# Fitting an antibody to a DUF1330 protein

The surface this antibody Fv covers is a mostly helical patch on a bacterial DUF1330 domain-containing protein. Leucines, prolines and valines lie there among long polar and charged side chains, offering both nonpolar contact and hydrogen bonds.

Target: MMPYLLPTPEQFKQLMAQGYKGPIVMVNLLKFKPDGGAESYRKYYEATKKLMEGKGINRVVYRGKGLMPVIGEEEWDEIALYEYDSIEAFIHMNRNKEYQAVVPYRTEALLDSRLYCTIPKE

Starting antibody: VH: QVQLLQGGAGLLKPSETLSLTCAVYGGSVSGYDWSWIRQPPGKGLEWIGEIFRFGVTIYNPSLESRISISVDTSKNQVFLRVRFVTAADTAVYFCSGAQNGPGSVNGIDIWGQGTMVTVSS VL: DIVMTQSPLSLPVTPGEPASISCRSSQSLLLLSGKSGLVWYLQKPGQAPHLLIYLASNRASGVPGRFSGSGSGTDFTLKISRVEVEDVGVYYCMQDLLLPLTFGQGTKLEIK

This is the structural model for those sequences.
Amino acid sequence: MMPYLLPTPEQFKQLMAQGYKGPIVMVNLLKFKPDGGAESYRKYYEATKKLMEGKGINRVVYRGKGLMPVIGEEEWDEIALYEYDSIEAFIHMNRNKEYQAVVPYRTEALLDSRLYCTIPKE
Amino acid sequence: QVQLLQGGAGLLKPSETLSLTCAVYGGSVSGYDWSWIRQPPGKGLEWIGEIFRFGVTIYNPSLESRISISVDTSKNQVFLRVRFVTAADTAVYFCSGAQNGPGSVNGIDIWGQGTMVTVSS
Amino acid sequence: DIVMTQSPLSLPVTPGEPASISCRSSQSLLLLSGKSGLVWYLQKPGQAPHLLIYLASNRASGVPGRFSGSGSGTDFTLKISRVEVEDVGVYYCMQDLLLPLTFGQGTKLEIK
């Protein structure tokens, strides 16, 4: 089974085509490499936060250390919820060349991941 | 020192698929971010898209529906495909590369020799 | 998309004289470092472009000292202190901040 580390061009295209205009929360499920994975991810997170500072992007809703599955068998080292002002804010971050330059810290940090875009439920 | 040798070329008819290759010598294809850039005869440069060394691919929105950029690590090559070509796709096509990193946005500094592609009826 | 505008589009010069090329961007190219993501290329006749200047003012390896870049934010200048015959070609600025990457129209430098 191949790990899921990066979005596909098709997934980005589909995300851009969504009509929703409000804030989003990105749900991150992260499985770190045992030697240095968490530290590499911290470098990625801190660099991204600094690049997007003051732009109303990547606000932390929740970050939790994975404890255990209660239903299912998948194990995750961190579960994190980050809020963006919009889908466009997330896409704009990904088109930034300085951001792309730090993405290797994320790729090198992880054995596997999930990233799922959510909108508020009323 | 990294050098690029482009392959593929020729005269295409409208609606055919353009397929170009870029062979990488003196370095690993996995060590660079690769772009395709084209230049219509007598005109300026247009960025087509980029595949980052970690696998993310981003295309120029004006061409996105027709473009595929990929890397074959076993052959140490970069590829461009452009579907459904028209006369507007007539251009010299360049593969190009950059080594970027945190705090290091260095510009594209490695260029292939260019491949002339002509689309006619 | 960030629009890049060059002037002049044609620049005839006499060897030994200075030359100056302007590039403007439709939005700021400032990076987190305080440098600007502005790149200059020279395309000599029959060749691929080659890198002259990156980050607005940094000369690439092997580029003669007579080339210098300046500017920040939205206004940028490439200067050649004394033009030589080998400097003939088309000069392009490019923004390297936001995908899609975009180029100026080009400035054709010719010996008169």
């Amino acid at each position: 089974m191949m790990p899921y580390l990066l979005p596909t061009p098709e997934q980005f295209k589909q995300l851009m085509a969504q009509g929703y205009k409000g804030p989003i929360v990105m749900v991150n499920l992260l499985k770190f490499k045992p030697d240095g994975g968490a530290e590499s991810y911290r470098k990625y997170y801190e660099a991204t936060k600094k690049l997007m500072e003051g732009k109303g992007i990547n606000r932390v809703v929740y970050r939790g250390k994975g404890l255990m599955p209660v239903i299912g068998e998948e194990e995750w080292d961190e579960i994190a919820l980050y809020e963006y002002d919009s889908i466009e804010a997330f896409i704009h971050m990904n088109r930034n060349k300085e951001y792309q330059a730090v993405v290797p810290y994320r790729t090198e940090a992880l054995l596997d991941s999930r990233l799922y875009c959510t909108i508020p439920k009323e | 020192q990294v050098q690029l040798l482009q392959g593929g070329a020729g005269l295409l008819k409208p609606s055919e698929t353009l397929s170009l290759t870029c062979a990488v010598y003196g370095g690993s294809v996995s060590g660079y971010d690769w772009s395709w850039i084209r230049q219509p005869p007598g005109k300026g440069l247009e960025w087509i898209g980029e595949i980052f060394r970690f696998g993310v691919t981003i295309y120029n929105p004006s061409l996105e529906s027709r473009i595929s950029i990929s890397v074959d690590t076993s052959k140490n090559q970069v590829f461009l495909r452009v579907r459904f070509v028209t006369a507007a796709d007539t251009a010299v096509y360049f593969c190009s590369g950059a080594q970027n990193g945190p705090g290091s946005v260095n510009g594209i500094d490695i260029w292939g020799q260019g491949t002339m592609v002509t689309v006619s009826s | 998309d960030i629009v890049m505008t060059q002037s002049p589009l044609s620049l005839p010069v006499t060897p030994g004289e200075p030359a100056s090329i302007s590039c403007r961007s439709s939005q700021s190219l400032l990076l987190l470092s305080g440098k600007s993501g502005l790149v200059w290329y020279l395309q000599k006749p029959g060749q691929a472009p080659h890198l002259l200047i990156y980050l607005a003012s940094n000369r690439a390896s092997g580029v003669p000292g007579r080339f210098s870049g300046s500017g920040s934010g939205t206004d940028f200048t490439l200067k050649i202190s004394r033009v030589e015959v080998e400097d003939v070609g088309v000069y392009y600025c490019m923004q390297d901040l936001l995908l899609p990457l975009t180029f100026g129209q080009g400035t054709k430098l010719e010996i008169k």

Every structure and binding effect described here is predicted by computation, not measured. Numbering runs sequentially along each chain, without an antibody numbering scheme. Antibody residues carry VH or VL, and unprefixed residues belong to the target. Each mutant is made from the best design so far, called the template, and compared with it.

## 1. VH E50P

Q: Is the VH E50P mutant predicted to be a stronger binder than the template?

A: No, much weaker. This CDR-H2 glutamate only grazes K97, and proline makes no lasting target contact. So small a loss hardly explains the result. Proline restricts the backbone and lacks an amide hydrogen, so it may distort the base of the loop.

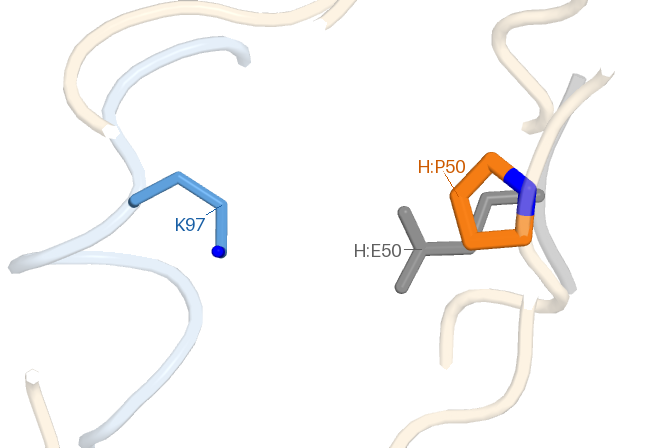
VH E50P near K97, with the old side chain gray, the new one orange and target residues blue. Here and below, any dashes link polar atoms that lie close in one sampled model; the description keeps to bonds found in a majority of the models.

## 2. VH F54L and VH G55I

Q: What is the predicted effect of VH F54L with VH G55I on binding?

A: Negative, and strongly so. In the template's CDR-H2, VH F54 rests against Q100, V103, P104 and T107, while VH G55 brushes L6. The mutant cannot be placed reliably on the target. Losing the ring or the glycine's flexibility could each be responsible.

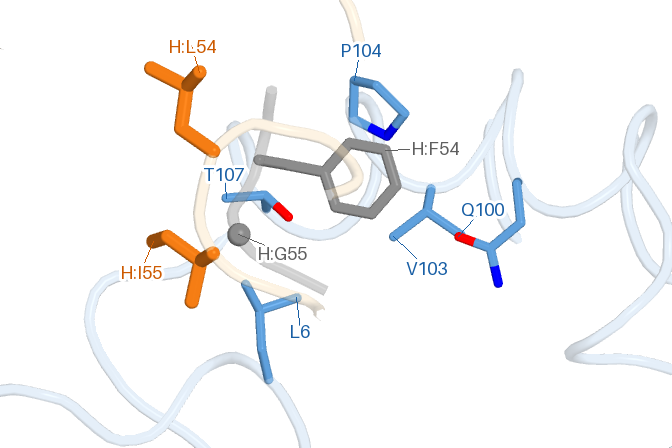
VH F54L and VH G55I overlaid on the template's pose, with L6, Q100, V103, P104 and T107.

## 3. VH I58T and VL L98H

Q: Can the mutant with VH I58T and VL L98H out-bind the template in the model?

A: No, it falls far short. VH I58 in CDR-H2 only skims N94, R95 and Q100, whereas VL L98 in CDR-L3 nestles against H92, R95 and N96. Both replacements add polarity, but they come together and yield no dependable pose, so neither can be singled out.

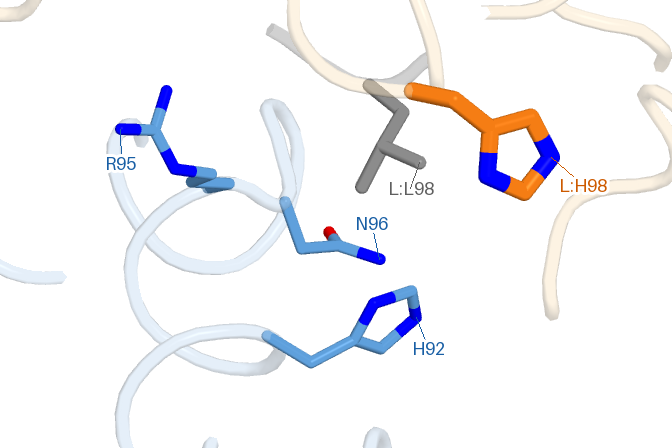
VL L98H overlaid on the template's pose, with H92, R95 and N96.

## 4. VL L31S and VL L32V

Q: Do VL L31S and VL L32V hurt predicted binding?

A: Yes, they do. In CDR-L1, VL S31 trades leucine's packing against E98 for a hydrogen bond. VL V32 still meets L51 but loses both the K50 contact and the backbone hydrogen bond to E98. The new bond apparently does not repay those losses.

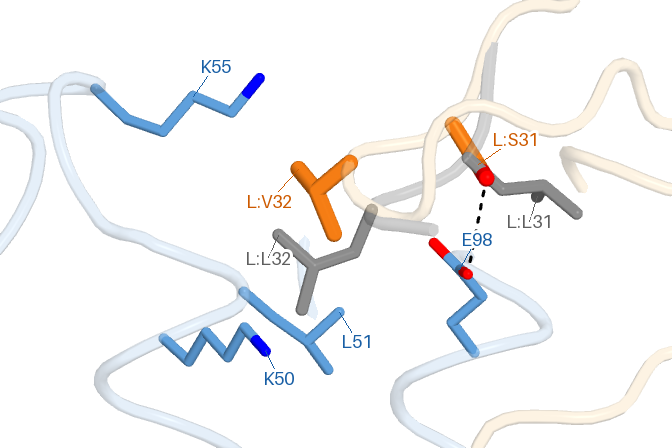
VL L31S and VL L32V with K50, L51, K55 and E98.

## 5. VH G55L

Q: Is the VH G55L mutant expected to bind worse than the template?

A: Yes, far worse. The glycine has little contact with L6, yet replacing it alone leaves the antibody's placement uncertain. CDR-H2 may need a backbone shape that glycine adopts easily, or may have no room for a bulky side chain here.

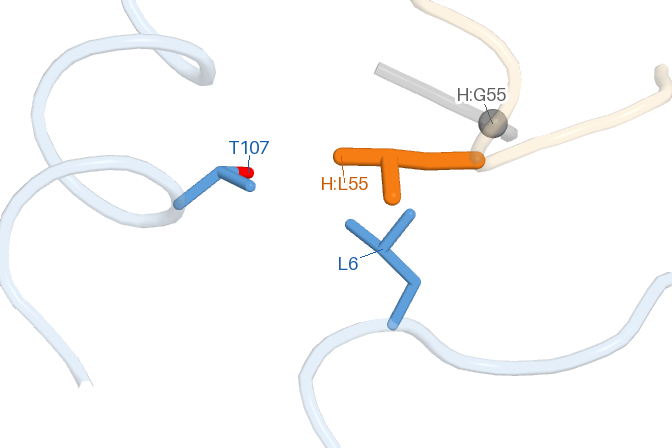
VH G55L overlaid on the template's pose, with L6 and T107.

## 6. VL L32F and VL L99N

Q: Do VL L32F and VL L99N make a stronger predicted binder than the template?

A: No, a much weaker one. In the template, VL L32 lies against K50 and L51. VL L99, in CDR-L3, leans on R95 and K97 and bonds backbone to backbone with R95. The mutant has no trustworthy pose, so crowding by phenylalanine and lost nonpolar contact with asparagine both remain guesses.

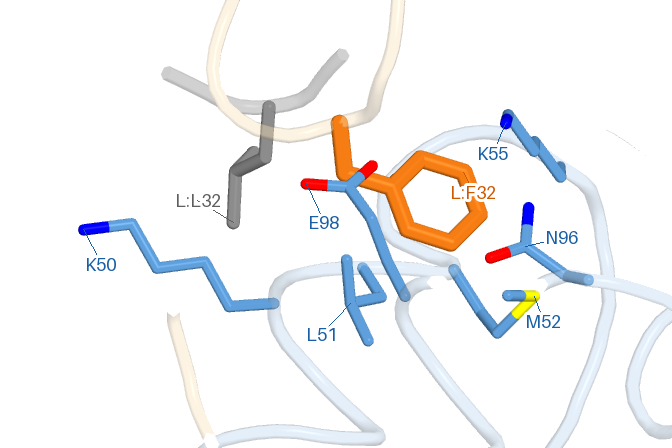
VL L32F overlaid on the template's pose, with K50, L51, M52, K55, N96 and E98.

## 7. VH N100S and VL L98T

Q: How do VH N100S and VL L98T affect computed binding?

A: Negatively, by a wide margin. The CDR-H3 replacement, VH N100S, merely shifts a faint contact from K97 to A101. VL T98 gives up leucine's packing against H92, R95 and N96 and only grazes R95 and K97. That looks like the larger loss, though the pair cannot prove it.

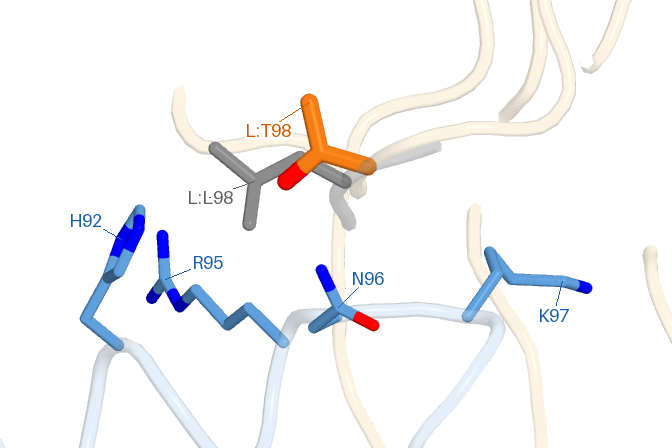
VL L98T with H92, R95, N96 and K97.

## 8. VH V56Q

Q: Can the VH V56Q mutant out-bind the template in the prediction?

A: Yes, it can. Valine at this CDR-H2 position contacts L6, while glutamine reaches both L6 and P7. The longer side chain probably helps by covering more of this target loop. This mutant becomes the template.

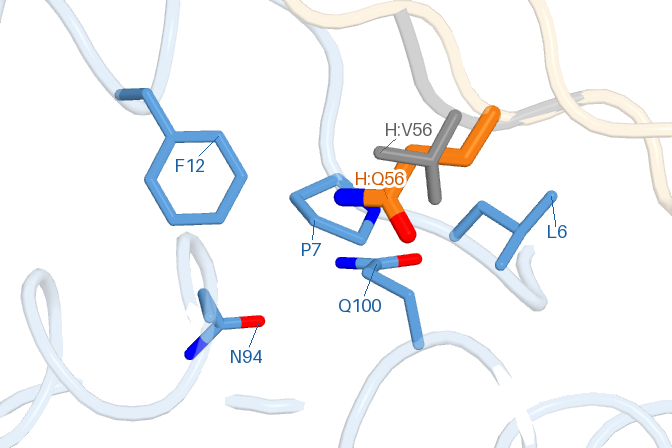
VH V56Q with L6, P7, F12, N94 and Q100.

## 9. VL L98F

Q: Does VL L98F hurt modelled binding?

A: Yes, badly. Leucine sits against H92 and R95 in the current template, and with phenylalanine no reliable pose emerges. The rigid ring may be hard to accommodate in this version of the antibody, but the contacts cannot show why.

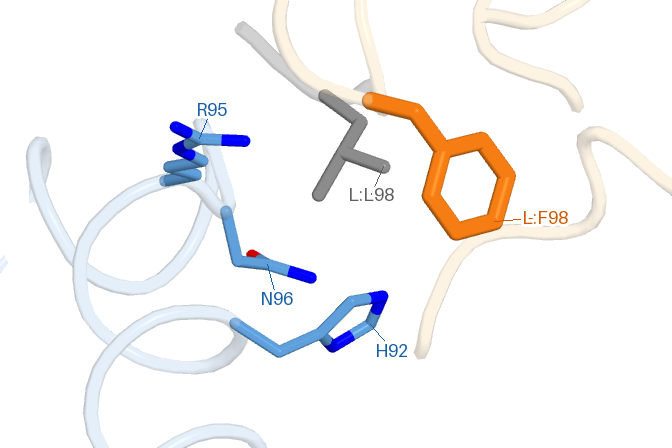
VL L98F overlaid on the template's pose, with H92, R95 and N96.

## 10. VL S33Q and VL L97F

Q: Is the mutant with VL S33Q and VL L97F predicted to bind worse than the template?

A: No, it is about equivalent. VL Q33 in CDR-L1 brushes E98 as serine does. VL F97 in CDR-L3 keeps the backbone hydrogen bond with K97, an interaction that uses no side-chain atoms, which may explain the tolerance. Neither replacement is kept.

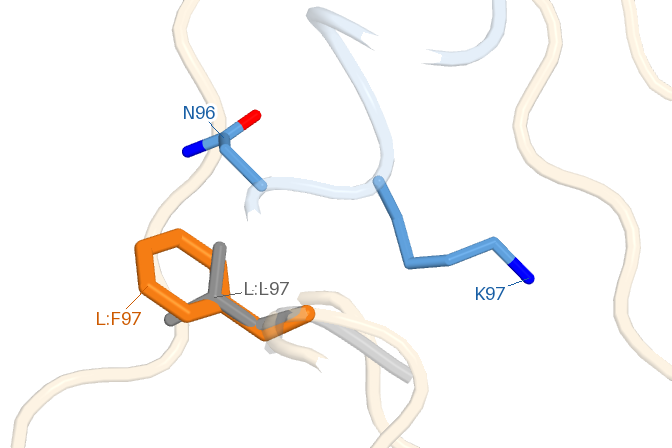
VL L97F with N96 and K97.

## 11. VH F52T

Q: Is the VH F52T mutant computed to be a stronger binder than the template?

A: No, far weaker. The phenylalanine presses against Q100, which threonine scarcely reaches. Its CDR-H2 neighbours change too: VH F54 loses L6 and V103, and VH Q56 loses P7. The ring seems to help position the whole loop.

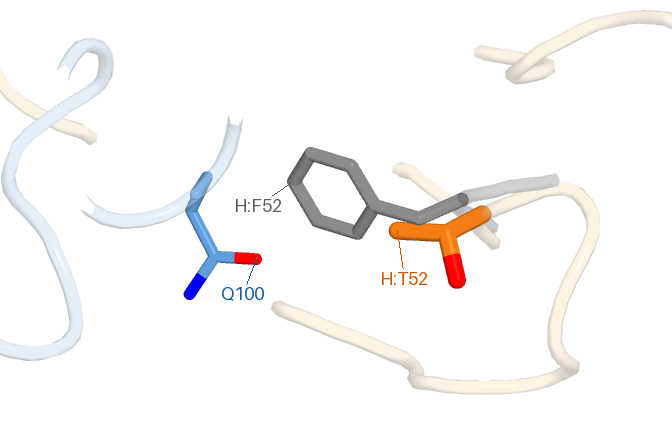
VH F52T with Q100.

## 12. VH F54H and VH V105L

Q: What is the expected effect of VH F54H with VH V105L on binding?

A: Positive. VH H54 keeps phenylalanine's contacts with L6, Q100, V103, P104 and T107 and adds a hydrogen bond to Q100. VH Q56 now bonds to Q100 as well. In CDR-H3, VH L105 retains valine's contact with K97 but loses E98.

A flat ring with polar nitrogens plausibly suits a glutamine set among nonpolar neighbours, although neither replacement is tested alone. Both enter the template.

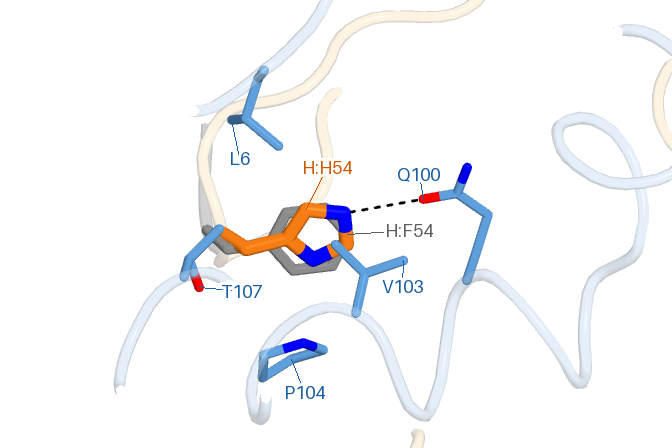
VH F54H with L6, Q100, V103, P104 and T107.

## 13. VL L32T

Q: Can the VL L32T mutant out-bind the template in the model?

A: No, it roughly ties. Threonine loses K50 but keeps L51 and the backbone hydrogen bond to E98, and it gains packing and a second hydrogen bond with E98. Gains and losses seem to balance, and the template keeps leucine.

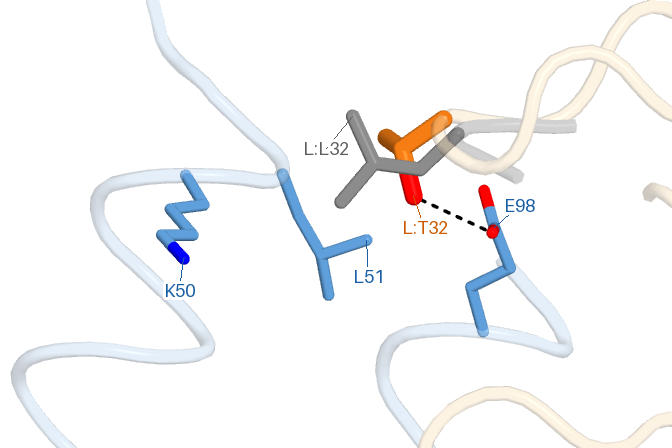
VL L32T with K50, L51 and E98.

## 14. VH Q56Y

Q: Does VH Q56Y hurt predicted binding?

A: Yes, it does. Tyrosine lies against L6, P7 and Q100, but glutamine's hydrogen bond to Q100 disappears, as does the packing of VH H54 against Q100. A flexible amide probably shares this space better than another ring. Glutamine stays.

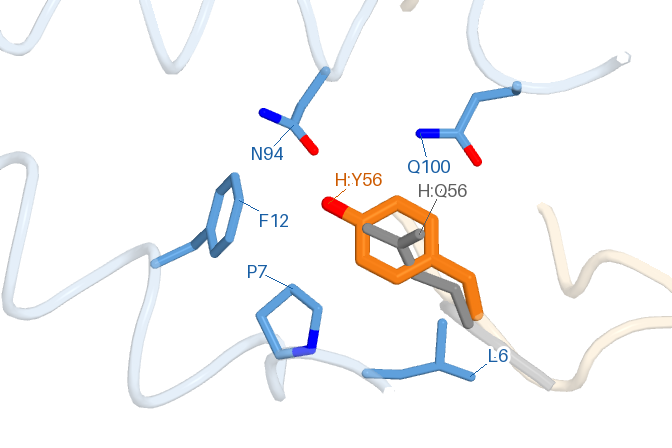
VH Q56Y with L6, P7, F12, N94 and Q100.

## 15. VL L97R and VL L98F

Q: Is the mutant with VL L97R and VL L98F expected to bind worse than the template?

A: No, it is about equivalent. VL R97 preserves the backbone bond with K97, while VL F98 keeps H92 and exchanges R95 for N96. The phenylalanine that is so costly in mutant 9 is tolerated here, perhaps because of the neighbouring arginine or the VH replacements adopted since. The template is unchanged.

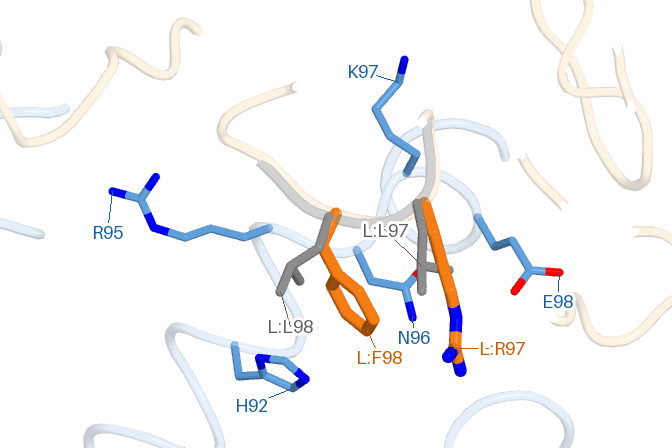
VL L97R and VL L98F with H92, R95, N96, K97 and E98.

## What this target wants

The best design is mutant 12, carrying VH F54H, VH V56Q and VH V105L. It is predicted to bind far better than the starting antibody, and its interface is modelled with confidence.

Final antibody: VH: QVQLLQGGAGLLKPSETLSLTCAVYGGSVSGYDWSWIRQPPGKGLEWIGEIFRHGQTIYNPSLESRISISVDTSKNQVFLRVRFVTAADTAVYFCSGAQNGPGSLNGIDIWGQGTMVTVSS VL: DIVMTQSPLSLPVTPGEPASISCRSSQSLLLLSGKSGLVWYLQKPGQAPHLLIYLASNRASGVPGRFSGSGSGTDFTLKISRVEVEDVGVYYCMQDLLLPLTFGQGTKLEIK

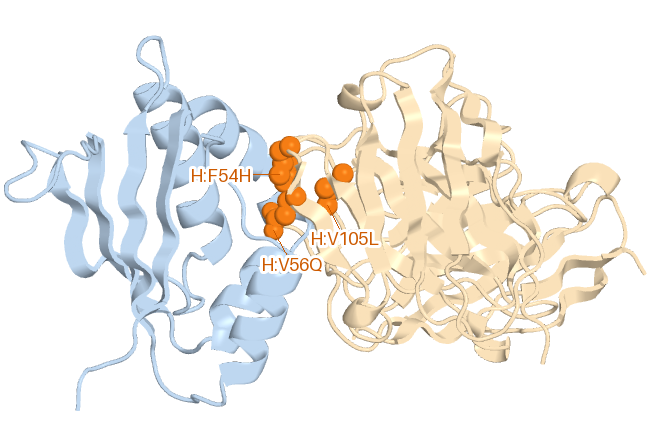
The final complex, with the target pale blue, the antibody pale orange and the side chains that differ from the start as orange spheres.

The predictions favor a CDR-H2 gathered around Q100. That means phenylalanine at VH 52, a ring at VH 54 that covers V103, P104 and T107, probably best with hydrogen-bonding ability, and glutamine at VH 56 to reach L6, P7 and Q100. In CDR-H3, VH P102 lies against V102 and Y105, and VH L105 against K97.

The light chain holds the stretch from H92 to E98. VL D96, never varied, forms a salt bridge with K97, while VL 97 and VL 99 supply backbone hydrogen bonds. Leucine is the safest choice at VL 98, where phenylalanine depends on context. VL 97 appears to accept quite different side chains, and VL 32 takes leucine or threonine, both of which keep the backbone bond to E98.

The predictions argue against proline at VH 50, threonine at VH 52, bulk in place of VH G55 and tyrosine at VH 56. Polar replacements at VL 98 and VL 99 also look risky, though they appear only alongside other changes.